Nanobody design against a bacterial response regulator receiver protein

This site on the response regulator receiver protein posed a mixed chemical problem: a binder had to cover exposed methionine, leucine and valine on a helix and nearby loop while accommodating the charged and polar groups around them. All complexes here were modelled, so the structures and binding outcomes are predictions rather than measurements.

Target: MHPGHVLVVDDDETIREVAQMALQLVGGWRVTTAPSGAEALRLAHMDPPDVILLDVMMPVVDGPSTLVRLRADPVTREVPVVFLTAKFTPGQAHEWSGSGLAGVIAKPFDPMTLADQVARLLERPA

Starting nanobody: QVQLVESGGGLVQPGGSLRLSCAASGRDDVPINPKDAAWFRQAPGQGLEAVATITKGGRSYYYADSVKGRFTISRDNSKNTLYLQMNSLRAEDTAVYYCAAADRTHRPDPYWGQGTLVTVSS

The predicted pose of the binder on its target:
């Protein structure tokens, strides 16, 4: 699999910067970032990415709510989404699989392995 | 065209130290300083391993578990140069070391160097 375009969505500026560096340098991805669910929806519609890394806990529109809205938009409906979450349980990842979630990555993530984790999640059979 | 150039590799005994440097060669308008940067290595017969990363402002830096506490990534804005200080070297650190740098724009590919060989042997 060849890297493409990743949209990173997290309200924490430091997390966005570190994820962008890691995915670009280590993974070879083209990376765009969004500080909120609302901005993520706008950017994903205008320039659909190959995958969205989506923070679960964000103010105003959280990750799960953002995912619902992504799936309602025909332009972004099929875009794989990987949640970034401090509260990760395998049961939650399984419960979300029917909504098009490609996987979950725990925060804090390791910038040295983040790109590999994303690539593995996209390569797994459904 | 633009190329990063590594230097400072060589033969060193276990427990020794080396400092690698990386600078841009060629076009003057592609400096390292405004870019996120990283060091990678490739041991014989192995894939590419990310060793250390540093953000463009130098505020954040990260290391592979295999080198934590032994290697230090840094940058010198006045010299437009990236460094990797390698201490307490071990035989398993033997590899070709590459530097890479990338803009935070829509450009998909980093700039890469040609590599410098580090051999850790008695």
């Amino acid at each position: 699999m060849h890297p493409g375009h990743v949209l990173v969505v997290d309200d924490d500026e430091t997390i966005r910067e570190v994820a962008q560096m890691a995915l670009q340098l280590v993974g070879g991805w083209r990376v765009t970032t969004a500080p909120s669910g609302a901005e993520a929806l706008r950017l994903a519609h205008m320039d659909p990415p190959d995958v969205i890394l989506l923070d679960v806990m964000m103010p105003v529109v959280d990750g799960p709510s953002t995912l619902v809205r992504l799936r309602a938009d025909p332009v972004t409906r099929e875009v794989p989404v990987v949640f970034l979450t401090a509260k990760f349980t395998p049961g939650q990842a399984h419960e979300w699989s029917g909504s098009g979630l490609a996987g979950v990555i725990a925060k804090p993530f390791d910038p040295m392995t983040l790109a590999d984790q994303v690539a593995r999640l996209l390569e797994r059979p459904a | 065209q633009v190329q990063l150039v590594e230097s400072g590799g060589g033969l060193v005994q276990p427990g020794g130290s080396l400092r690698l440097s990386c600078a841009a060669s060629g076009r003057d308008d592609v400096p390292i300083n405004p870019k996120d940067a990283a060091w990678f290595r490739q041991a014989p017969g192995q894939g590419l391993e990310a060793v250390a990363t540093i953000t463009k402002g130098g505020r954040s830096y990260y290391y592979a578990d295999s080198v934590k506490g032994r290697f230090t990534i840094s940058r010198d804005n006045s010299k437009n140069t990236l460094y990797l200080q390698m201490n307490s070297l071990r035989a398993e650190d033997t590899a070709v070391y590459y530097c890479a740098a990338a803009d935070r724009t829509h450009r998909p590919d980093p700039y890469w160097g040609q590599g410098t060989l580090v051999t850790v042997s008695s």

Numbering is sequential along each chain, not an antibody scheme. Swaps were always in the binder, made on the template, meaning the best design so far.

1. R104Q/T105W/H106W changed CDR3, where R104 had salt-bridged target E17, T105 had grazed target Q24 and V31, and H106 had hydrogen-bonded to target R30. Predicted affinity fell far below the template's. No reliable pose emerged, but trading two polar partners away while adding two indoles was plausibly costly.

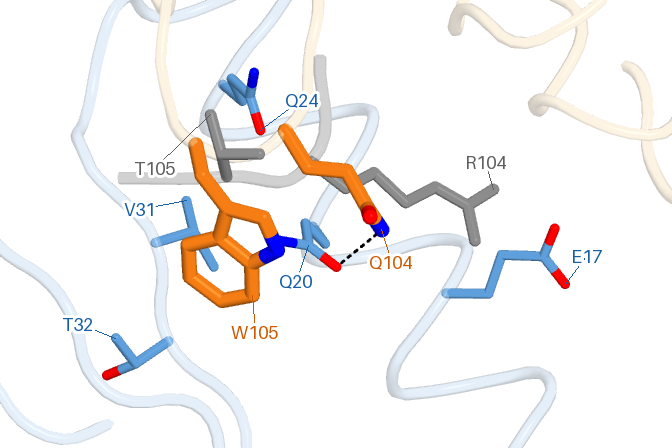
R104Q and T105W near target E17, Q20, Q24 and V31, with old side chains gray, new ones orange and target residues blue. Dashes in these pictures mark polar contacts in a single prediction; the text follows the consensus of the predictions, so the two can differ.

2. R104N/R107S/P108K replaced the same arginine, the unengaged R107, and a proline brushing target W29 and R30. In the model, this appeared to impair binding. N104 and K108 made backbone hydrogen bonds with target Q20 and Q24, respectively. However, the salt bridge vanished and binder D36 sat near target E17, suggesting uncompensated repulsion.

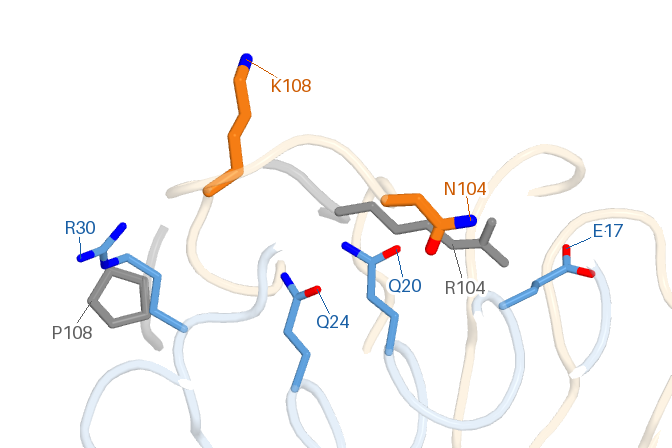
R104N and P108K near target E17, Q20, Q24 and R30.

3. A37I/T55Y/Y62W enlarged CDR1's A37, which skimmed target L25, and two CDR2 residues: T55 against target M21, and Y62 against target V18, M21, P111 and M112. With these swaps, the binder's hold was predicted to loosen greatly. The variant could not be placed confidently, perhaps because larger rings crowded the helix.

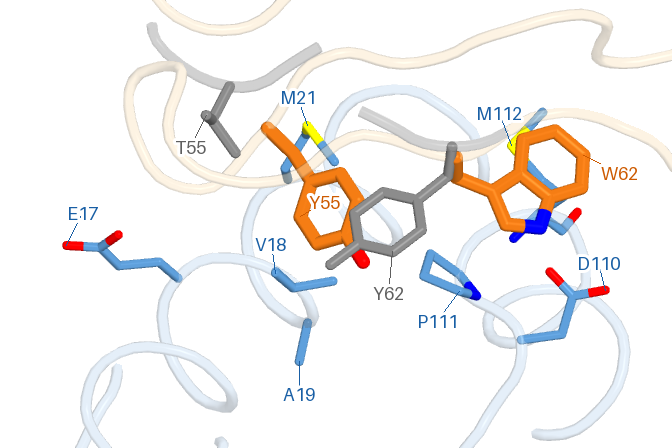
Y62W and T55Y, overlaid on the template's pose, near target V18, M21, P111 and M112.

4. Y62F/A101Y removed the hydroxyl from the ring covering that hydrophobic patch and enlarged a CDR3 alanine grazing target L25. The complex was predicted to bind far more tightly, and this became the template. F62 kept the same partners and Y101 remained marginal, while T55 gained target E17 and framework F40 lost target V26. These small shifts did not reveal which swap helped.

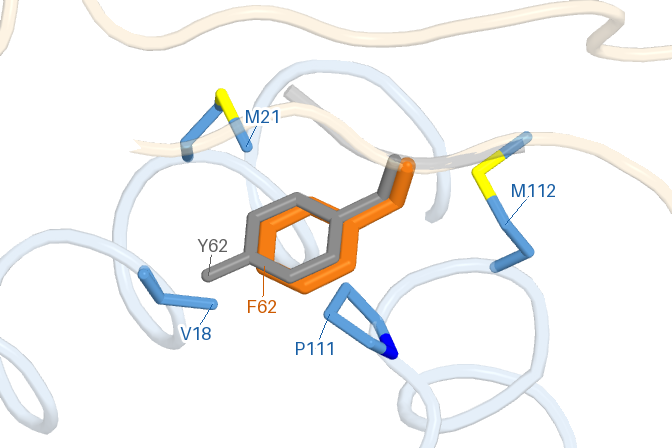
Y62F against target V18, M21, P111 and M112.

5. G58S/F62Y changed a CDR2 glycine with no lasting contact and restored the hydroxyl at the hydrophobic patch. The modelled binder now bound much less readily. Y62 retained the ring's partners, but target E17 lost its packing with binder T55 and its salt bridge with binder R104, possibly through a loop shift.

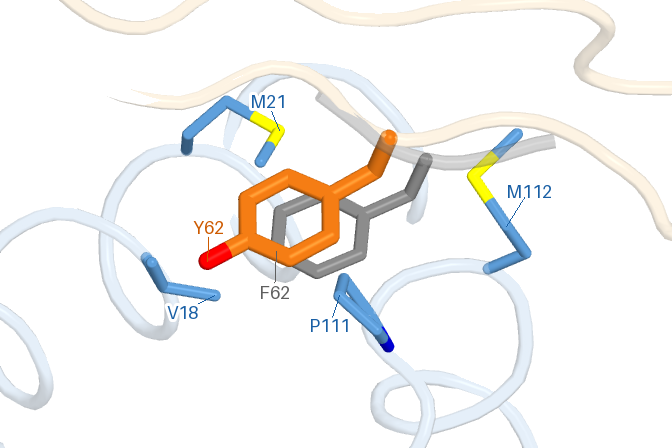
F62Y beside target V18, M21, P111 and M112.

6. R59G/F62Y/D103G combined that ring swap with removing CDR2's R59, salt-bridged to target E17, and D103, which had a backbone hydrogen bond with target Q24. Computed affinity diminished. G103 kept that bond, but both salt bridges to target E17 disappeared, as did some packing on target L25 and V26. Those losses probably contributed.

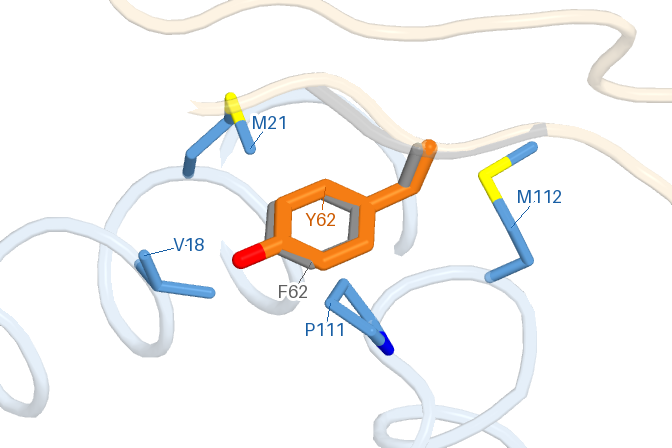
F62Y among target V18, M21, P111 and M112.

7. R59Y/F62M/T105S replaced a partner of target E17, the ring over the hydrophobic patch, and a threonine skimming target Q24 and V31. The swaps appeared to impair predicted binding severely. No dependable pose remained; losing both a charge and a flat packing surface was a plausible cause.

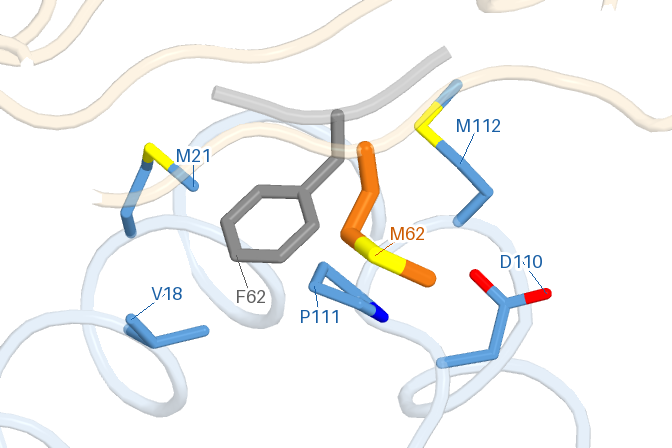
F62M near target V18, M21, P111 and M112.

8. I54M/F62N/Y101I altered the same ring, plus residues lightly touching target M21 (binder I54) and L25 (binder Y101). With them in place, the hold was expected to weaken sharply. The pose was uncertain, though a small polar asparagine seemed ill suited to covering nonpolar side chains.

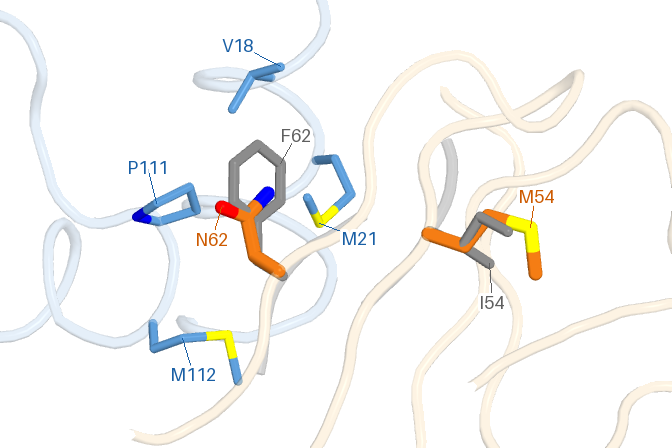
F62N and I54M near target V18, M21, P111 and M112.

9. D36Y/S60R/A102W enlarged a residue in each CDR. D36 had rested on target M21, S60 had grazed target T14 and V18, and A102 had lain against target L25. The binder was now predicted to bind far less readily. It found no convincing pose, possibly because aromatics overfilled the spaces at 36 and 102.

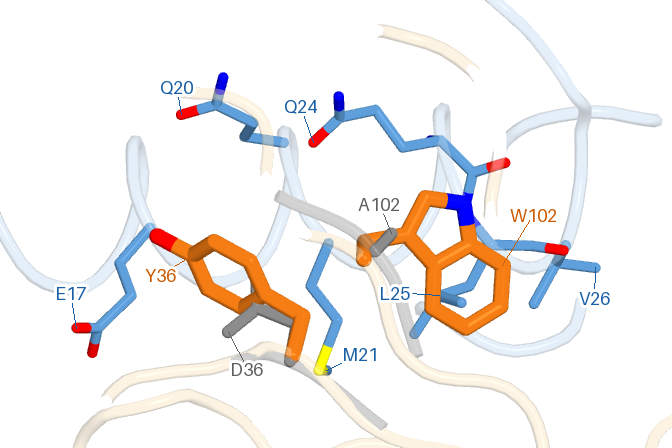
D36Y and A102W, overlaid on the template's pose, near target Q20, M21, Q24 and L25.

10. R59G/T105Y removed an arginine paired with target E17 and enlarged the threonine beside target Q24 and V31. Predicted affinity dropped steeply. Neither new residue held a steady contact, so the missing salt bridge was a likely contributor, although the tyrosine may have carried its own cost.

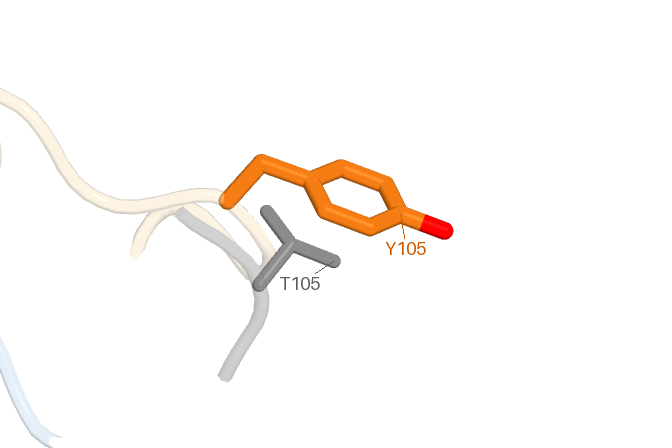
T105Y, with no target residue close enough to draw.

11. S60L/F62Y/P110R changed the serine near target T14 and V18, the ring on the hydrophobic patch, and a CDR3 proline resting on target L25. This appeared to improve modelled binding, and the variant became the template. R110 hydrogen-bonded to the backbone of target L25 and V26 and lay against target L25 and G28. L60 stayed peripheral, and Y62 kept the ring's contacts. Arginine suits the exposed carbonyls at a helix end, making it the likeliest contributor, though it was never tested alone.

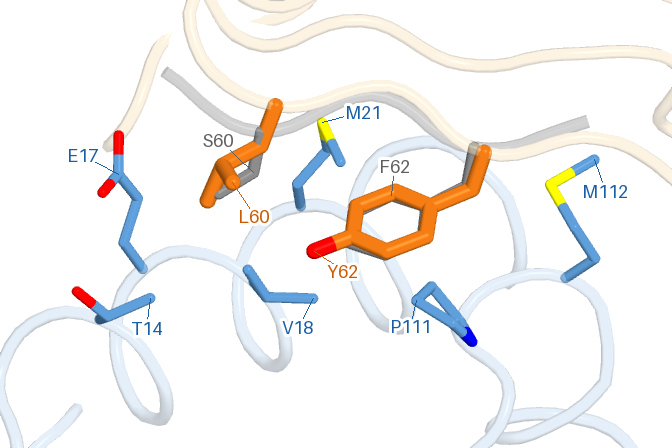
F62Y and S60L near target T14, V18, M21, P111 and M112.

12. D36M/A102W replaced the aspartate on target M21 and the alanine now against target Q24 and L25. Given this pair, the predicted grip loosened greatly. No trustworthy pose resulted, as with the earlier A102W variant, suggesting too little room for an indole.

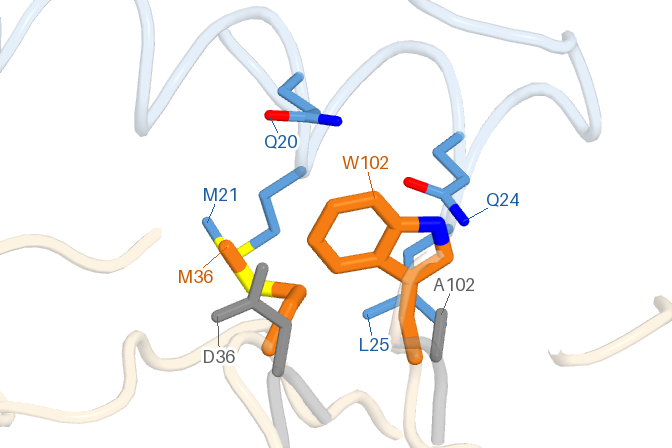
A102W and D36M, overlaid on the template's pose, near target Q20, M21, Q24 and L25.

13. D36F/T53Y put rings at two positions touching target M21, with CDR2's T53 also contacting target M112. The complex was computed to bind much less tightly. Its geometry was unresolved, but the protruding methionine may have needed the space that short side chains left.

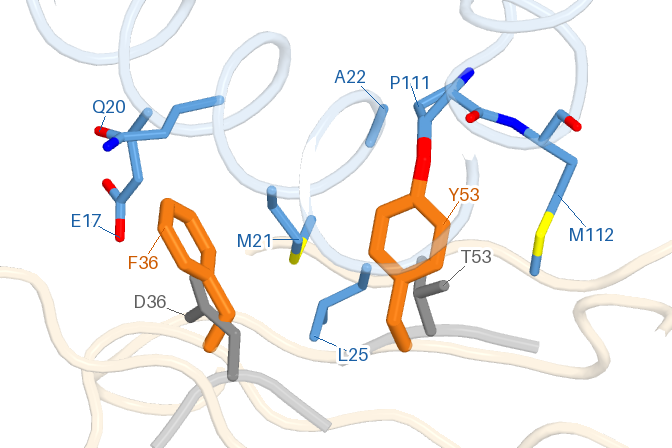
T53Y and D36F near target M21, L25, P111 and M112.

14. D36I/T105L made two polar residues hydrophobic, one on target M21 and the other brushing target Q20, Q24 and V31. The modelled binder bound far less readily. I36 reached target Q20, M21 and L25, but L105 had no stable contact, and binder R107 lost its backbone hydrogen bond with target Q24. The extra packing apparently could not offset a disturbed CDR3.

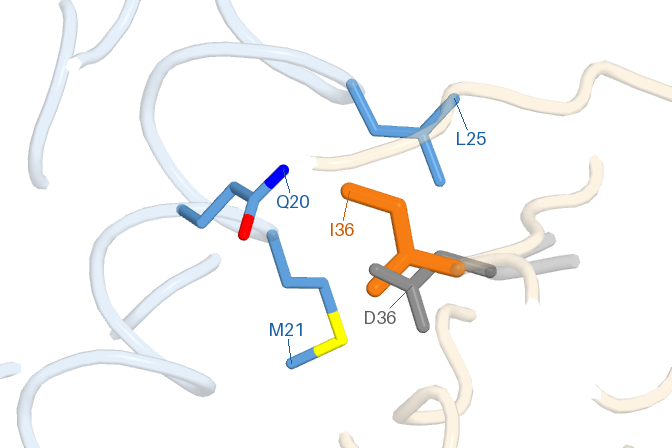
D36I against target Q20, M21 and L25.

15. I54Y/L60F changed two CDR2 residues making only glancing contact, I54 with target M21 and L60 with target T14, E17 and V18. Expected affinity was greatly diminished. F60 settled against target T14, while Y54 had no steady partner. Binder D36, Y62 and R107 lost contacts with target M21, M112 and Q24, respectively, suggesting that added bulk shifted the interface.

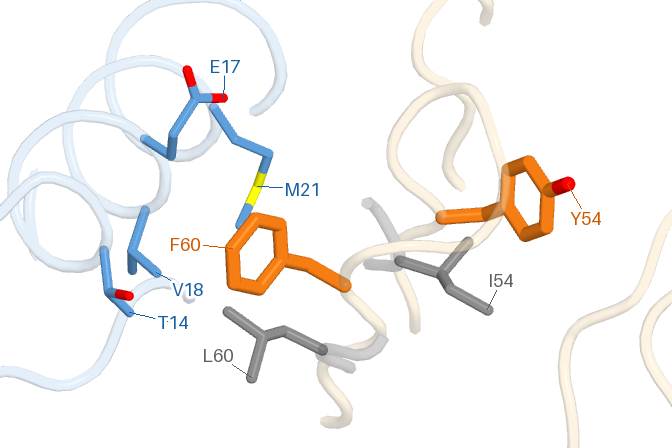
L60F and I54Y near target T14, E17, V18 and M21.

16. T55M/A100Y enlarged the threonine against target E17 and M21 and a CDR3 alanine grazing target L25. The pair appeared to weaken predicted binding drastically. Without a credible pose, crowding along the helix remained only a guess.

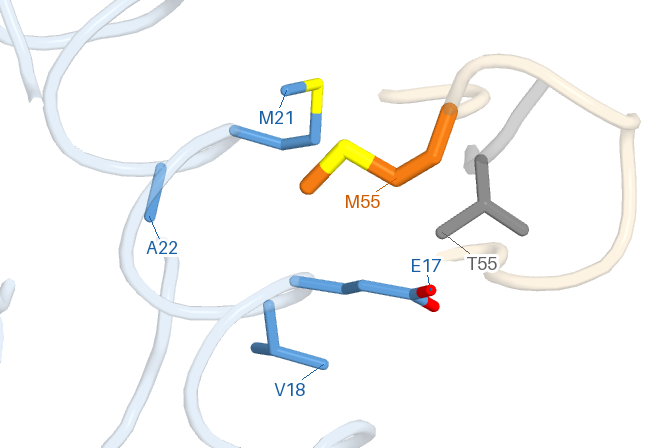
T55M near target E17, V18, M21 and A22.

The best design was variant 11, predicted to bind far better than the start, with a confidently modelled interface. It carried S60L/A101Y/P110R, position 62 having returned to tyrosine.

Final nanobody: QVQLVESGGGLVQPGGSLRLSCAASGRDDVPINPKDAAWFRQAPGQGLEAVATITKGGRLYYYADSVKGRFTISRDNSKNTLYLQMNSLRAEDTAVYYCAYADRTHRPDRYWGQGTLVTVSS

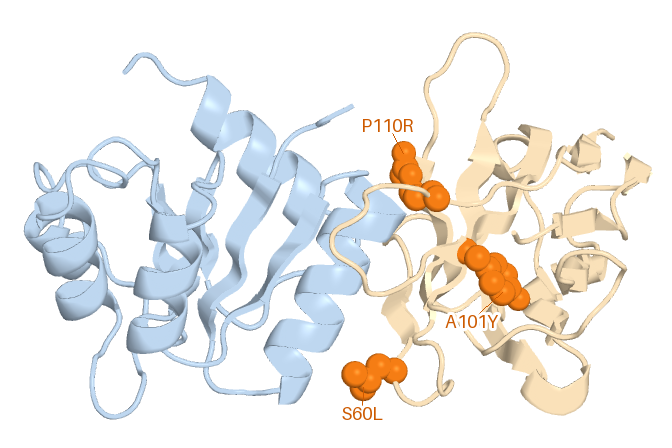
The final complex, with the target pale blue, the binder pale orange and side chains differing from the start as orange spheres.

Overall, the predictions favored compact binder residues against the helix: D36, T53 and T55 around target M21, A38 and A102 against target L25, and A50 against target V26. They favored tyrosine or phenylalanine at 62 over target V18, M21, P111 and M112, with neither shown to be superior. At the polar edges, they favored R59 and R104 paired with target E17, CDR3 backbone hydrogen bonds to target Q24, and R110 at the helix end. Since swaps always came in groups, the warnings are inferences: the predictions disfavored enlarging binder 36, 53, 55 or 102, adding bulk at 105, giving up the ring at 62, and removing the positive charges beside target E17.